The site on the target, a surface layer protein A domain-containing protein from Bacilli, posed a mixed chemical problem. Aromatic side chains lay among acidic, basic and polar groups, largely on loops and helices, so a binder had to cover nonpolar surface while accommodating the charges around it. The starting binder was a helical minibinder of 71 residues.

Target sequence: MLRKNILPLTSMVLVLGLSGLATQVEPVKASTYGNGDVVTVPKNMQGTWYSYDRDAHDGKKITFGAHTVNGKIIYTQDKNVISDYFNGKIKNQKKFDQVTKNWMSGKTTTMKNDTFYEIDPWVTFEKWSLYRVTPQTINGQKQNILVYTSRYDGGNYYRSKKLAKQMKDYKFEKVNYTM

Starting binder sequence: YEEELREVAEEILKKYPGVSDDDFEDLVEDLAEVFIEMLGFGYNPKRAIFYLRRNGKSAVRRLKAKKRARE

Predicted starting complex, target first:
């Protein structure tokens, strides 16, 4: 059963996989501004999320694309670029700021056995904006929510505005909202 | 750098209607806390002030979280 369904899908996956393996996806190269590879957002996190939770970091709406958050490209970041920035070693700061204003730094991190996506503006001292998708039961139905956690606050985003308005500041019992 | 931090707090009060004049001293304390942490990393003080001035939204979020914790 799985093999028969996979043969047509596997042939397409093998073609895509061989294309991926044999054609090698061209990685985003590091630049003078410290960016590395483009970060891929998990599919279950992609799309638009809504919140009426007063503890939600980014207000009422956040949108993830495959490699973006709110239209800004997510790259891995060389840790030295932030130290260089704050120590005055960036020679053309005006250009640095212009180039990086549309960039977010991103990485995965593990906390209390959960995997989070840490995603922050390029120049951020407080690198603590953590996101994860987790299922929760709401009105008797399992639904994915987006949990935002930071050093100072944490809250929920929902797939619909109606649900976000209904839930407001509700906090789920076994979800960690603070670090 | 206290005067510069107070200037940043004033700019934040003008820009973000979710904070009030009653929050001013708490906002100054928040900015000073982050500033001191940045100096603990060895960062240049003027660069740290520039960062705080540009990131007022973060300061407002921290202040609101601290106020809720006191409720």
């Amino acid at each position: 059963m799985l093999r028969k369904n996979i043969l047509p899908l596997t042939s397409m996956v093998l073609v895509l996989g061989l294309s991926g393996l044999a054609t090698q996806v061209e990685p985003v190269k590091a630049s003078t501004y410290g960016n590395g590879d483009v970060v891929t957002v998990p599919k279950n996190m992609q799309g638009t999320w809504y919140s009426y939770d007063r503890d939600a970091h980014d207000g009422k709406k956040i949108t993830f694309g495959a490699h973006t958050v709110n239209g800004k490209i997510i790259y891995t970041q060389d840790k030295n670029v932030i130290s260089d920035y704050f120590n005055g070693k960036i020679k053309n700061q005006k250009k640095f700021d212009q180039v990086t204003k549309n960039w977010m730094s991103g990485k995965t991190t593990t906390m209390k056995n959960d995997t989070f996506y840490e995603i922050d503006p390029w120049v951020t001292f407080e690198k603590w904006s953590l996101y994860r998708v987790t299922p929760q039961t709401i009105n008797g139905q399992k639904q994915n929510i987006l949990v935002y956690t930071s050093r100072y606050d944490g809250g929920n985003y929902y797939r619909s505005k109606k649900l976000a308005k209904q839930m407001k500041d509700y906090k789920f019992e076994k979800v960690n909202y603070t670090m | 750098y206290e005067e510069e931090l107070r200037e940043v707090a004033e700019e934040i009060l003008k820009k973000y209607p979710g904070v009030s004049d009653d929050d001013f001293e708490d906002l100054v304390e928040d900015l000073a806390e982050v500033f001191i942490e940045m100096l603990g990393f060895g960062y240049n003080p003027k660069r740290a002030i520039f960062y705080l001035r540009r990131n007022g939204k973060s300061a407002v979020r921290r202040l609101k979280a601290k106020k809720r914790a006191r409720e």

All structures and outcomes here were computed, and none was measured. Each step mutated the parent, meaning the best design up to that point, and was compared with it. Mutated positions always belong to the binder.

## Step 1: positions 34 and 68

With V to A at position 34 and R to F at position 68, predicted binding was far weaker. In the parent, V34 in helix 2 rested against target F125, and R68 in helix 4 formed a salt bridge with target D55, despite lying near the like-charged target R54. The variant could not be placed reliably, neither mutation could be blamed alone, and both were dropped.

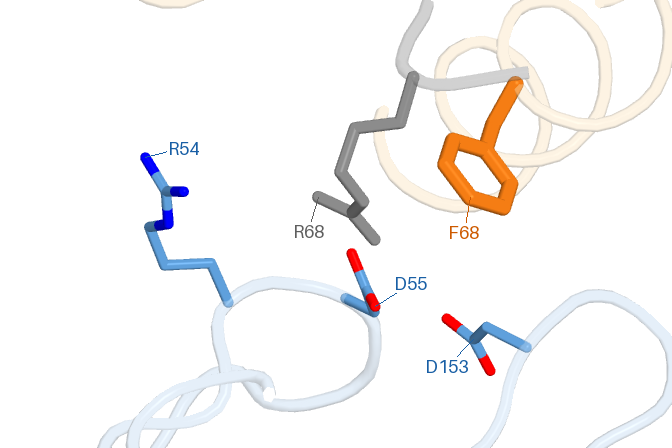
R to F at position 68 beside target R54, D55 and D153, with the old side chain gray, the new one orange and target residues blue. In every panel, a dashed line is a polar contact in that particular model; the text goes by what most predictions agree on, which may be fewer bonds.

## Step 2: position 61

Following R to L at position 61, the complex showed impaired predicted binding. R61 in helix 4 had lain against target H57 and paired with target D153. Leucine cannot form that salt bridge, a plausible cause, although the variant's pose was uncertain. Arginine stayed.

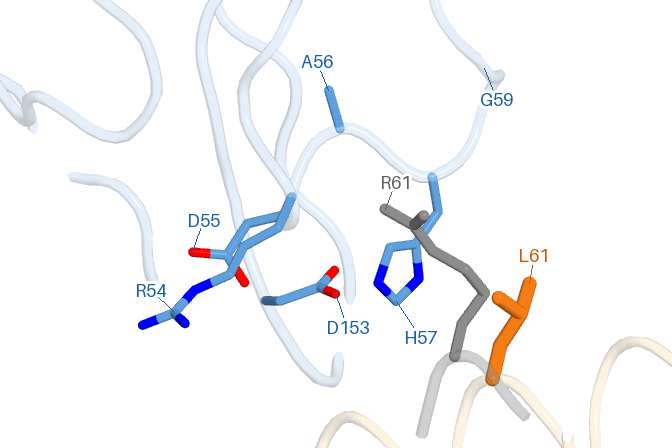
R to L at position 61, near target H57 and D153.

## Step 3: position 48

For A to V at position 48, predicted affinity improved, and the variant became the parent. Neither side chain held a steady target contact from this helix 3 position. Binder V34 also lost target F125, and binder Y51 lost its hydrogen bond to target E126, so the contacts did not explain the gain.

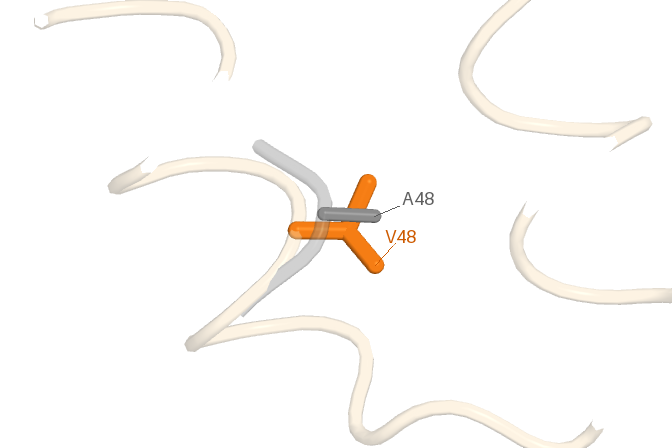
A to V at position 48, with no target residue close enough to draw.

## Step 4: position 47

With R to E at position 47, the modelled complex seemed far more loosely bound. R47 in helix 3 had touched target F86 and G88 and hydrogen-bonded to target Q93. No dependable pose emerged for the discarded variant, but a carboxylate may have been poorly suited to this aromatic ring and neighboring backbone.

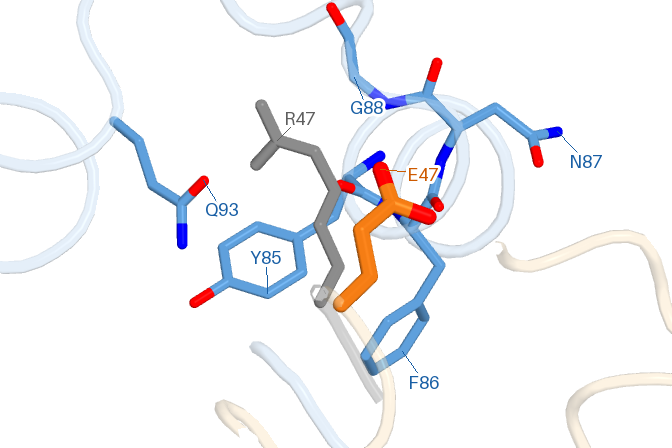
R to E at position 47, with the variant laid onto the parent's pose near target F86, G88 and Q93.

## Step 5: positions 41 and 50

Following F to Y at position 41 and F to K at position 50, predicted binding improved, and both were carried forward. Y41 in helix 2 kept the aromatic contact with target F125. In helix 3, F50 had grazed target Y85, Q93 and D97, whereas K50 grazed only Q93. Binder R54 gained a salt bridge with target D97, which may have helped, but neither mutation could be credited separately.

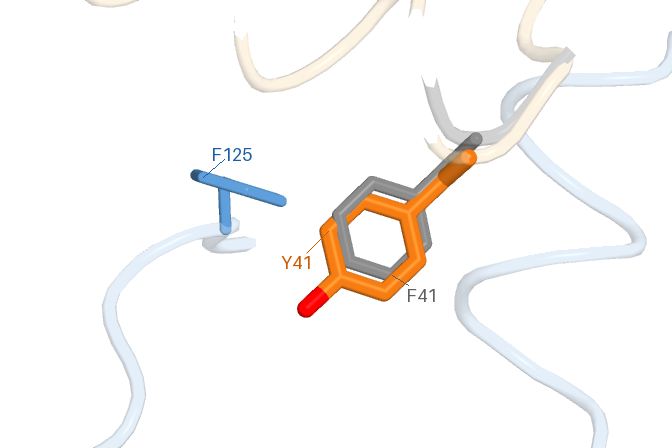
F to Y at position 41, beside target F125.

## Step 6: position 69

For A to R at position 69, predicted affinity was about level with the parent's. Alanine had made no steady contact from helix 4. Arginine hydrogen-bonded to the backbone of target Y152, and binder R68 paired with target D153. Such peripheral polar contacts may barely repay the cost of displacing water, and the mutation was not kept.

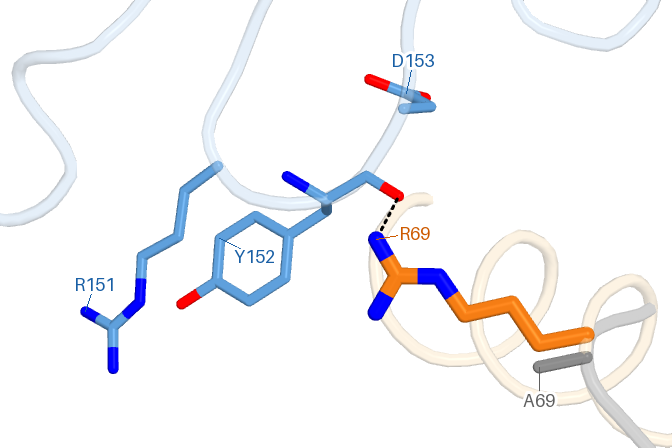
A to R at position 69, near target R151, Y152 and D153.

## Step 7: position 55

With N to Q at position 55, the modelled complex seemed about as tightly bound. Neither amide engaged the target consistently from this loop, so asparagine remained.

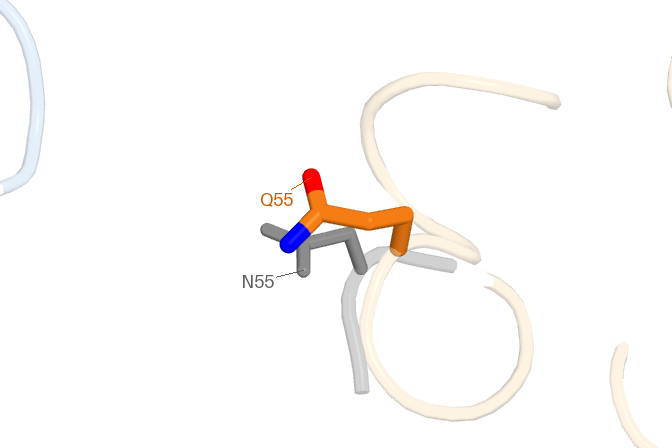
N to Q at position 55, with no target residue within drawing range.

## Step 8: position 50

Following K to D at position 50, predicted binding was essentially unchanged. The faint contact with target Q93 disappeared, as did binder Y51's contact with target V123. Tolerance of a charge reversal suggested that lysine contributed little here, though it stayed in the parent.

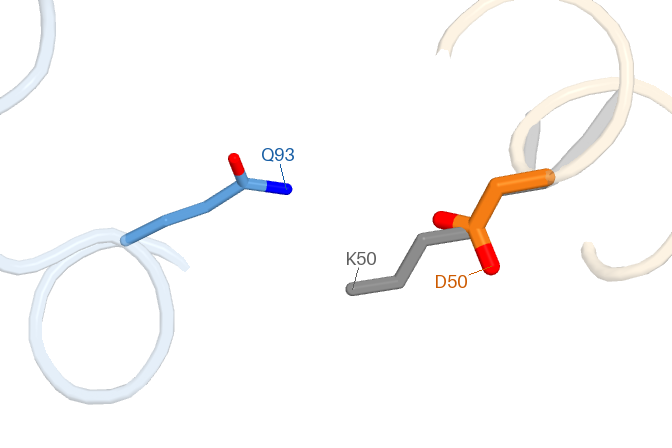
K to D at position 50, near target Q93.

## Step 9: positions 44 and 62

For N to D at position 44 and R to D at position 62, predicted affinity held about steady. Loop residue 44 kept its hydrogen bond to target F86, which joined the backbones. In helix 4, residue 62 stayed against target Y152 and switched salt-bridge partners from target E126 to K127, apparently an even trade. Binder Y41 and S58 gained hydrogen bonds to target E126 and K127, respectively, while binder E37 approached the like-charged E126. Neither mutation was kept.

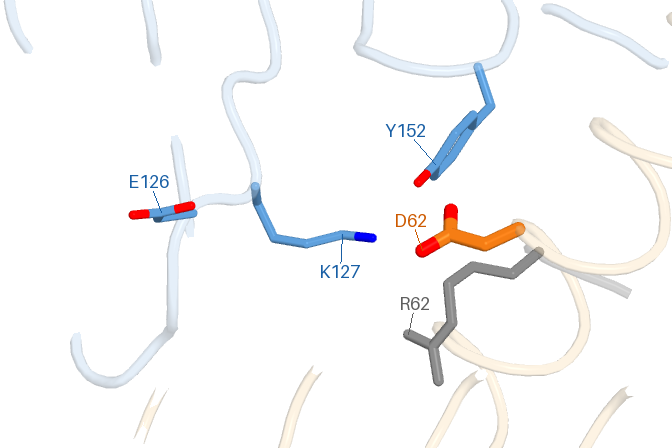
R to D at position 62, near target E126, K127 and Y152.

## Step 10: position 38

With M to I at position 38, the modelled complex seemed more loosely bound, and methionine stayed. Both side chains reached target F86 and F125 from helix 2, but binder Y43 lost F125 while new contacts formed around target Y85, F86 and N87. Flexible methionine may have fitted the two rings better than β-branched isoleucine.

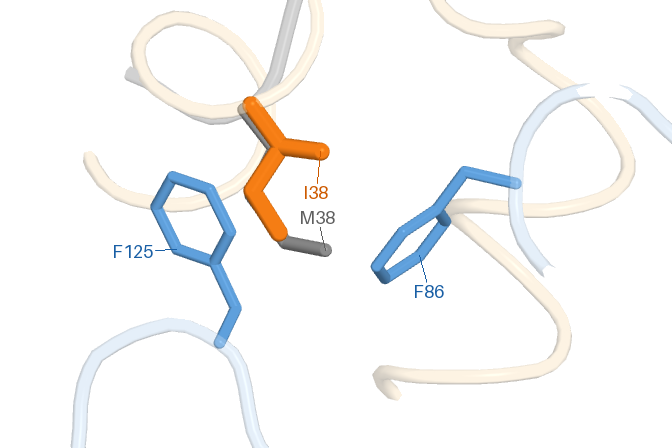
M to I at position 38, beside target F86 and F125.

## Step 11: positions 41 and 51

Following Y to F at position 41 and Y to A at position 51, predicted binding was severely impaired, and both were dropped. Y51 in helix 3 had covered target F86, V123, T124 and F125, hydrogen-bonding to T124 and the F125 backbone. The variant's placement was unreliable. Losing Y51 was the likelier cause, since F41 had contacted target F125 in earlier parents, but it was not tested alone.

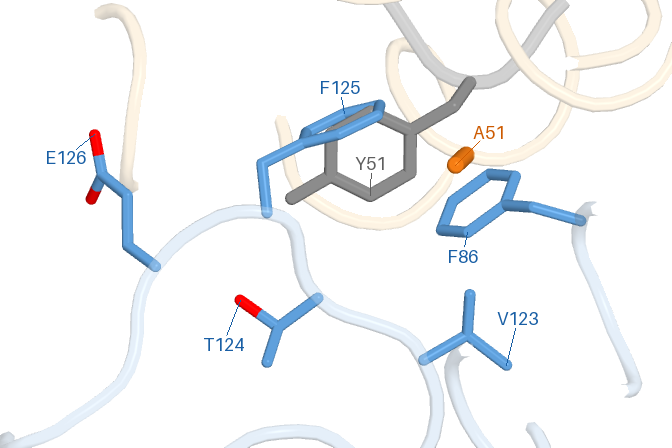
Y to A at position 51, near target F86, V123, T124, F125 and E126.

## Step 12: position 47

For R to G at position 47, predicted affinity improved, giving a new parent. Glycine gave up the hydrogen bond to target Q93 and only brushed target F86, N87 and G88. Binder Y43 and N44 settled against target N87, although N44 lost its backbone bond to F86 and binder E37 neared target E126. Removing the side chain may have allowed a closer fit, which suggested that step 4 reflected the added glutamate more than the lost arginine.

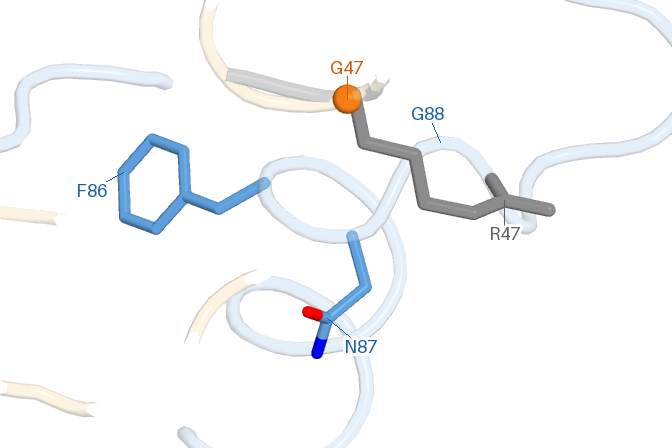
R to G at position 47, with the old binder laid onto the new pose near target F86, N87 and G88.

## Step 13: position 55

With N to Q at position 55, the modelled complex now seemed more loosely bound, and asparagine stayed. N55 had come to graze target V123, and glutamine hydrogen-bonded to that residue's backbone. Binder R61 gained a hydrogen bond to target H57, while binder K66 lost target Y152. The longer amide, neutral in step 7, may have been harder to accommodate once the loop met the target.

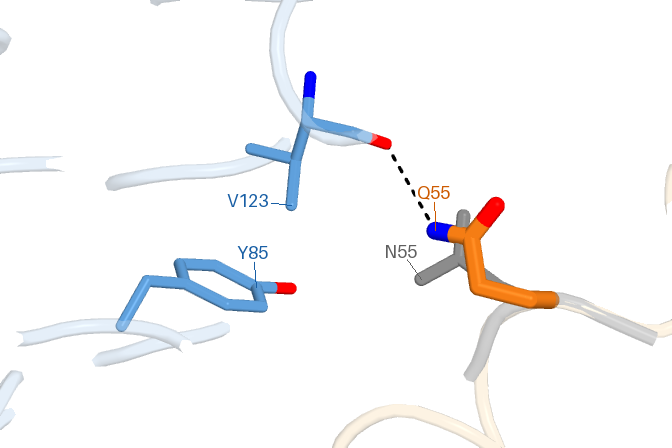
N to Q at position 55, near target Y85 and V123.

## Step 14: position 58

Following S to A at position 58, predicted binding weakened, so serine was retained. In helix 4, serine had lightly touched target W128, and alanine lightly touched target E126 instead. These faint contacts did not explain the loss.

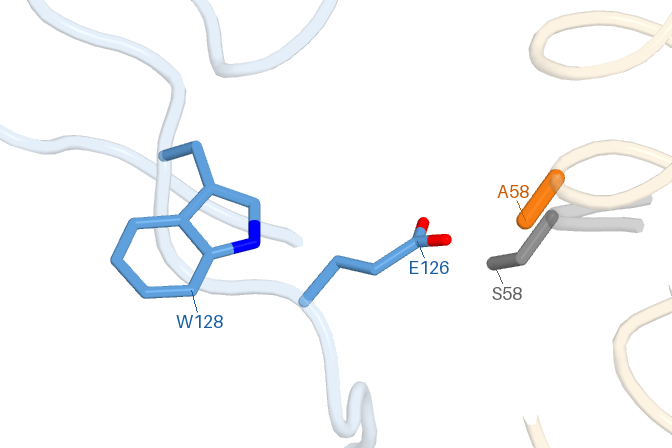
S to A at position 58, near target E126 and W128.

## Step 15: position 38

For M to R at position 38, predicted affinity fell sharply, and the mutation was rejected. Arginine kept target F125 but lost F86, and binder E37 and Y41 both lost F125. A charged group probably disrupted this nonpolar cluster, where even isoleucine had been a poorer fit.

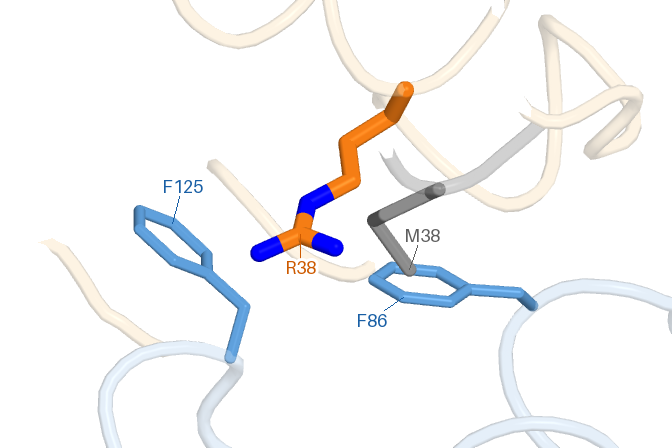
M to R at position 38, beside target F86 and F125.

## Step 16: position 61

With R to L at position 61, the modelled complex again seemed more loosely bound, and arginine stayed. In this parent, R61 formed a salt bridge with target D58 and a hydrogen bond with target Y148, whereas leucine merely skimmed target H57. As in step 2, a long cationic side chain appeared to suit the nearby aspartates better.

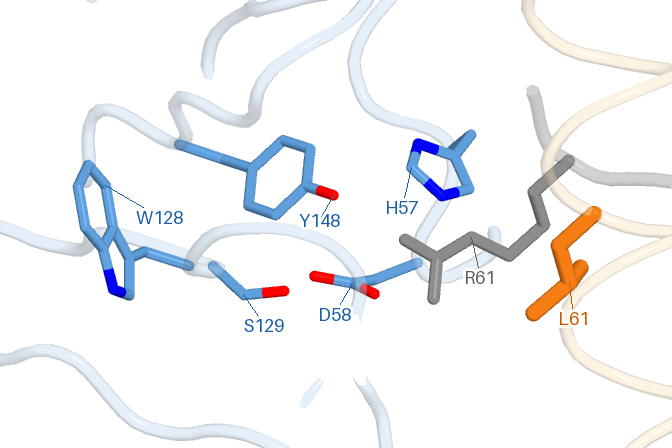
R to L at position 61, near target H57, D58 and Y148.

## Step 17: position 50

Following K to H at position 50, predicted binding improved, and the variant became the parent. Where lysine had only grazed target Q93, histidine hydrogen-bonded to target Y85, Q93 and D97 and lay against Y85 and Q93. Binder R54 gained hydrogen bonds to target T100 and contact with V123, although binder Y43 lost target N87 and binder V48 lost a backbone bond to target F86. A compact ring that both donates and accepts hydrogen bonds probably suited this polar patch better than lysine or aspartate.

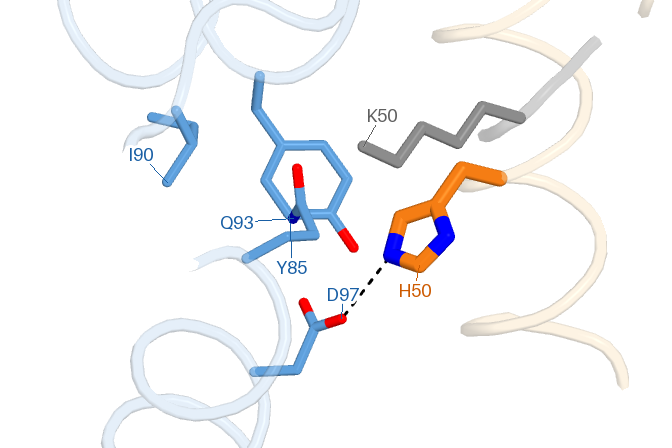
K to H at position 50, near target Y85, Q93 and D97.

## Step 18: position 61

For R to K at position 61, predicted affinity was about the same, and the parent was kept. Arginine now lay against target H57 and W128, whereas lysine formed a salt bridge with target D58. Together with the leucine results, this suggested that positive charge mattered more than a particular partner.

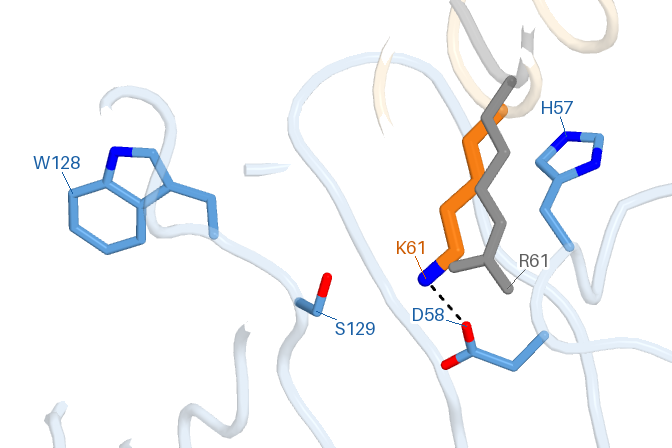
R to K at position 61, near target H57, D58 and W128.

## The final design and the target's preferences

The best design came from step 17, with a confidently modelled interface and far stronger predicted binding than the start. It carried F to Y at position 41, R to G at position 47, A to V at position 48 and F to H at position 50.

Final binder sequence: YEEELREVAEEILKKYPGVSDDDFEDLVEDLAEVFIEMLGYGYNPKGVIHYLRRNGKSAVRRLKAKKRARE

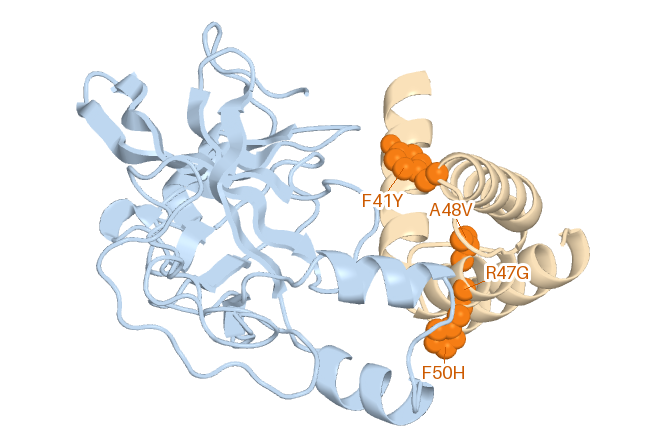
The final complex, with the target pale blue, the binder pale orange and side chains that differ from the start as orange spheres.

The predictions favored covering target F86 and F125 with flexible, nonpolar M38 and aromatic binder residues at 41, 43 and 51. Beside this core, they favored binder H50 against target Y85, Q93 and D97, with binder R54 reaching target D97 and T100. They preferred glycine at binder position 47 and arginine or lysine at 61, along with V48, N55 and S58 for less clear reasons.

They disfavored isoleucine and especially arginine at 38, glutamate at 47, leucine at 61 and, on evidence from paired mutations, removing Y51 or replacing V34 and R68 together. Extra polar contacts at the rim did not by themselves improve predicted binding.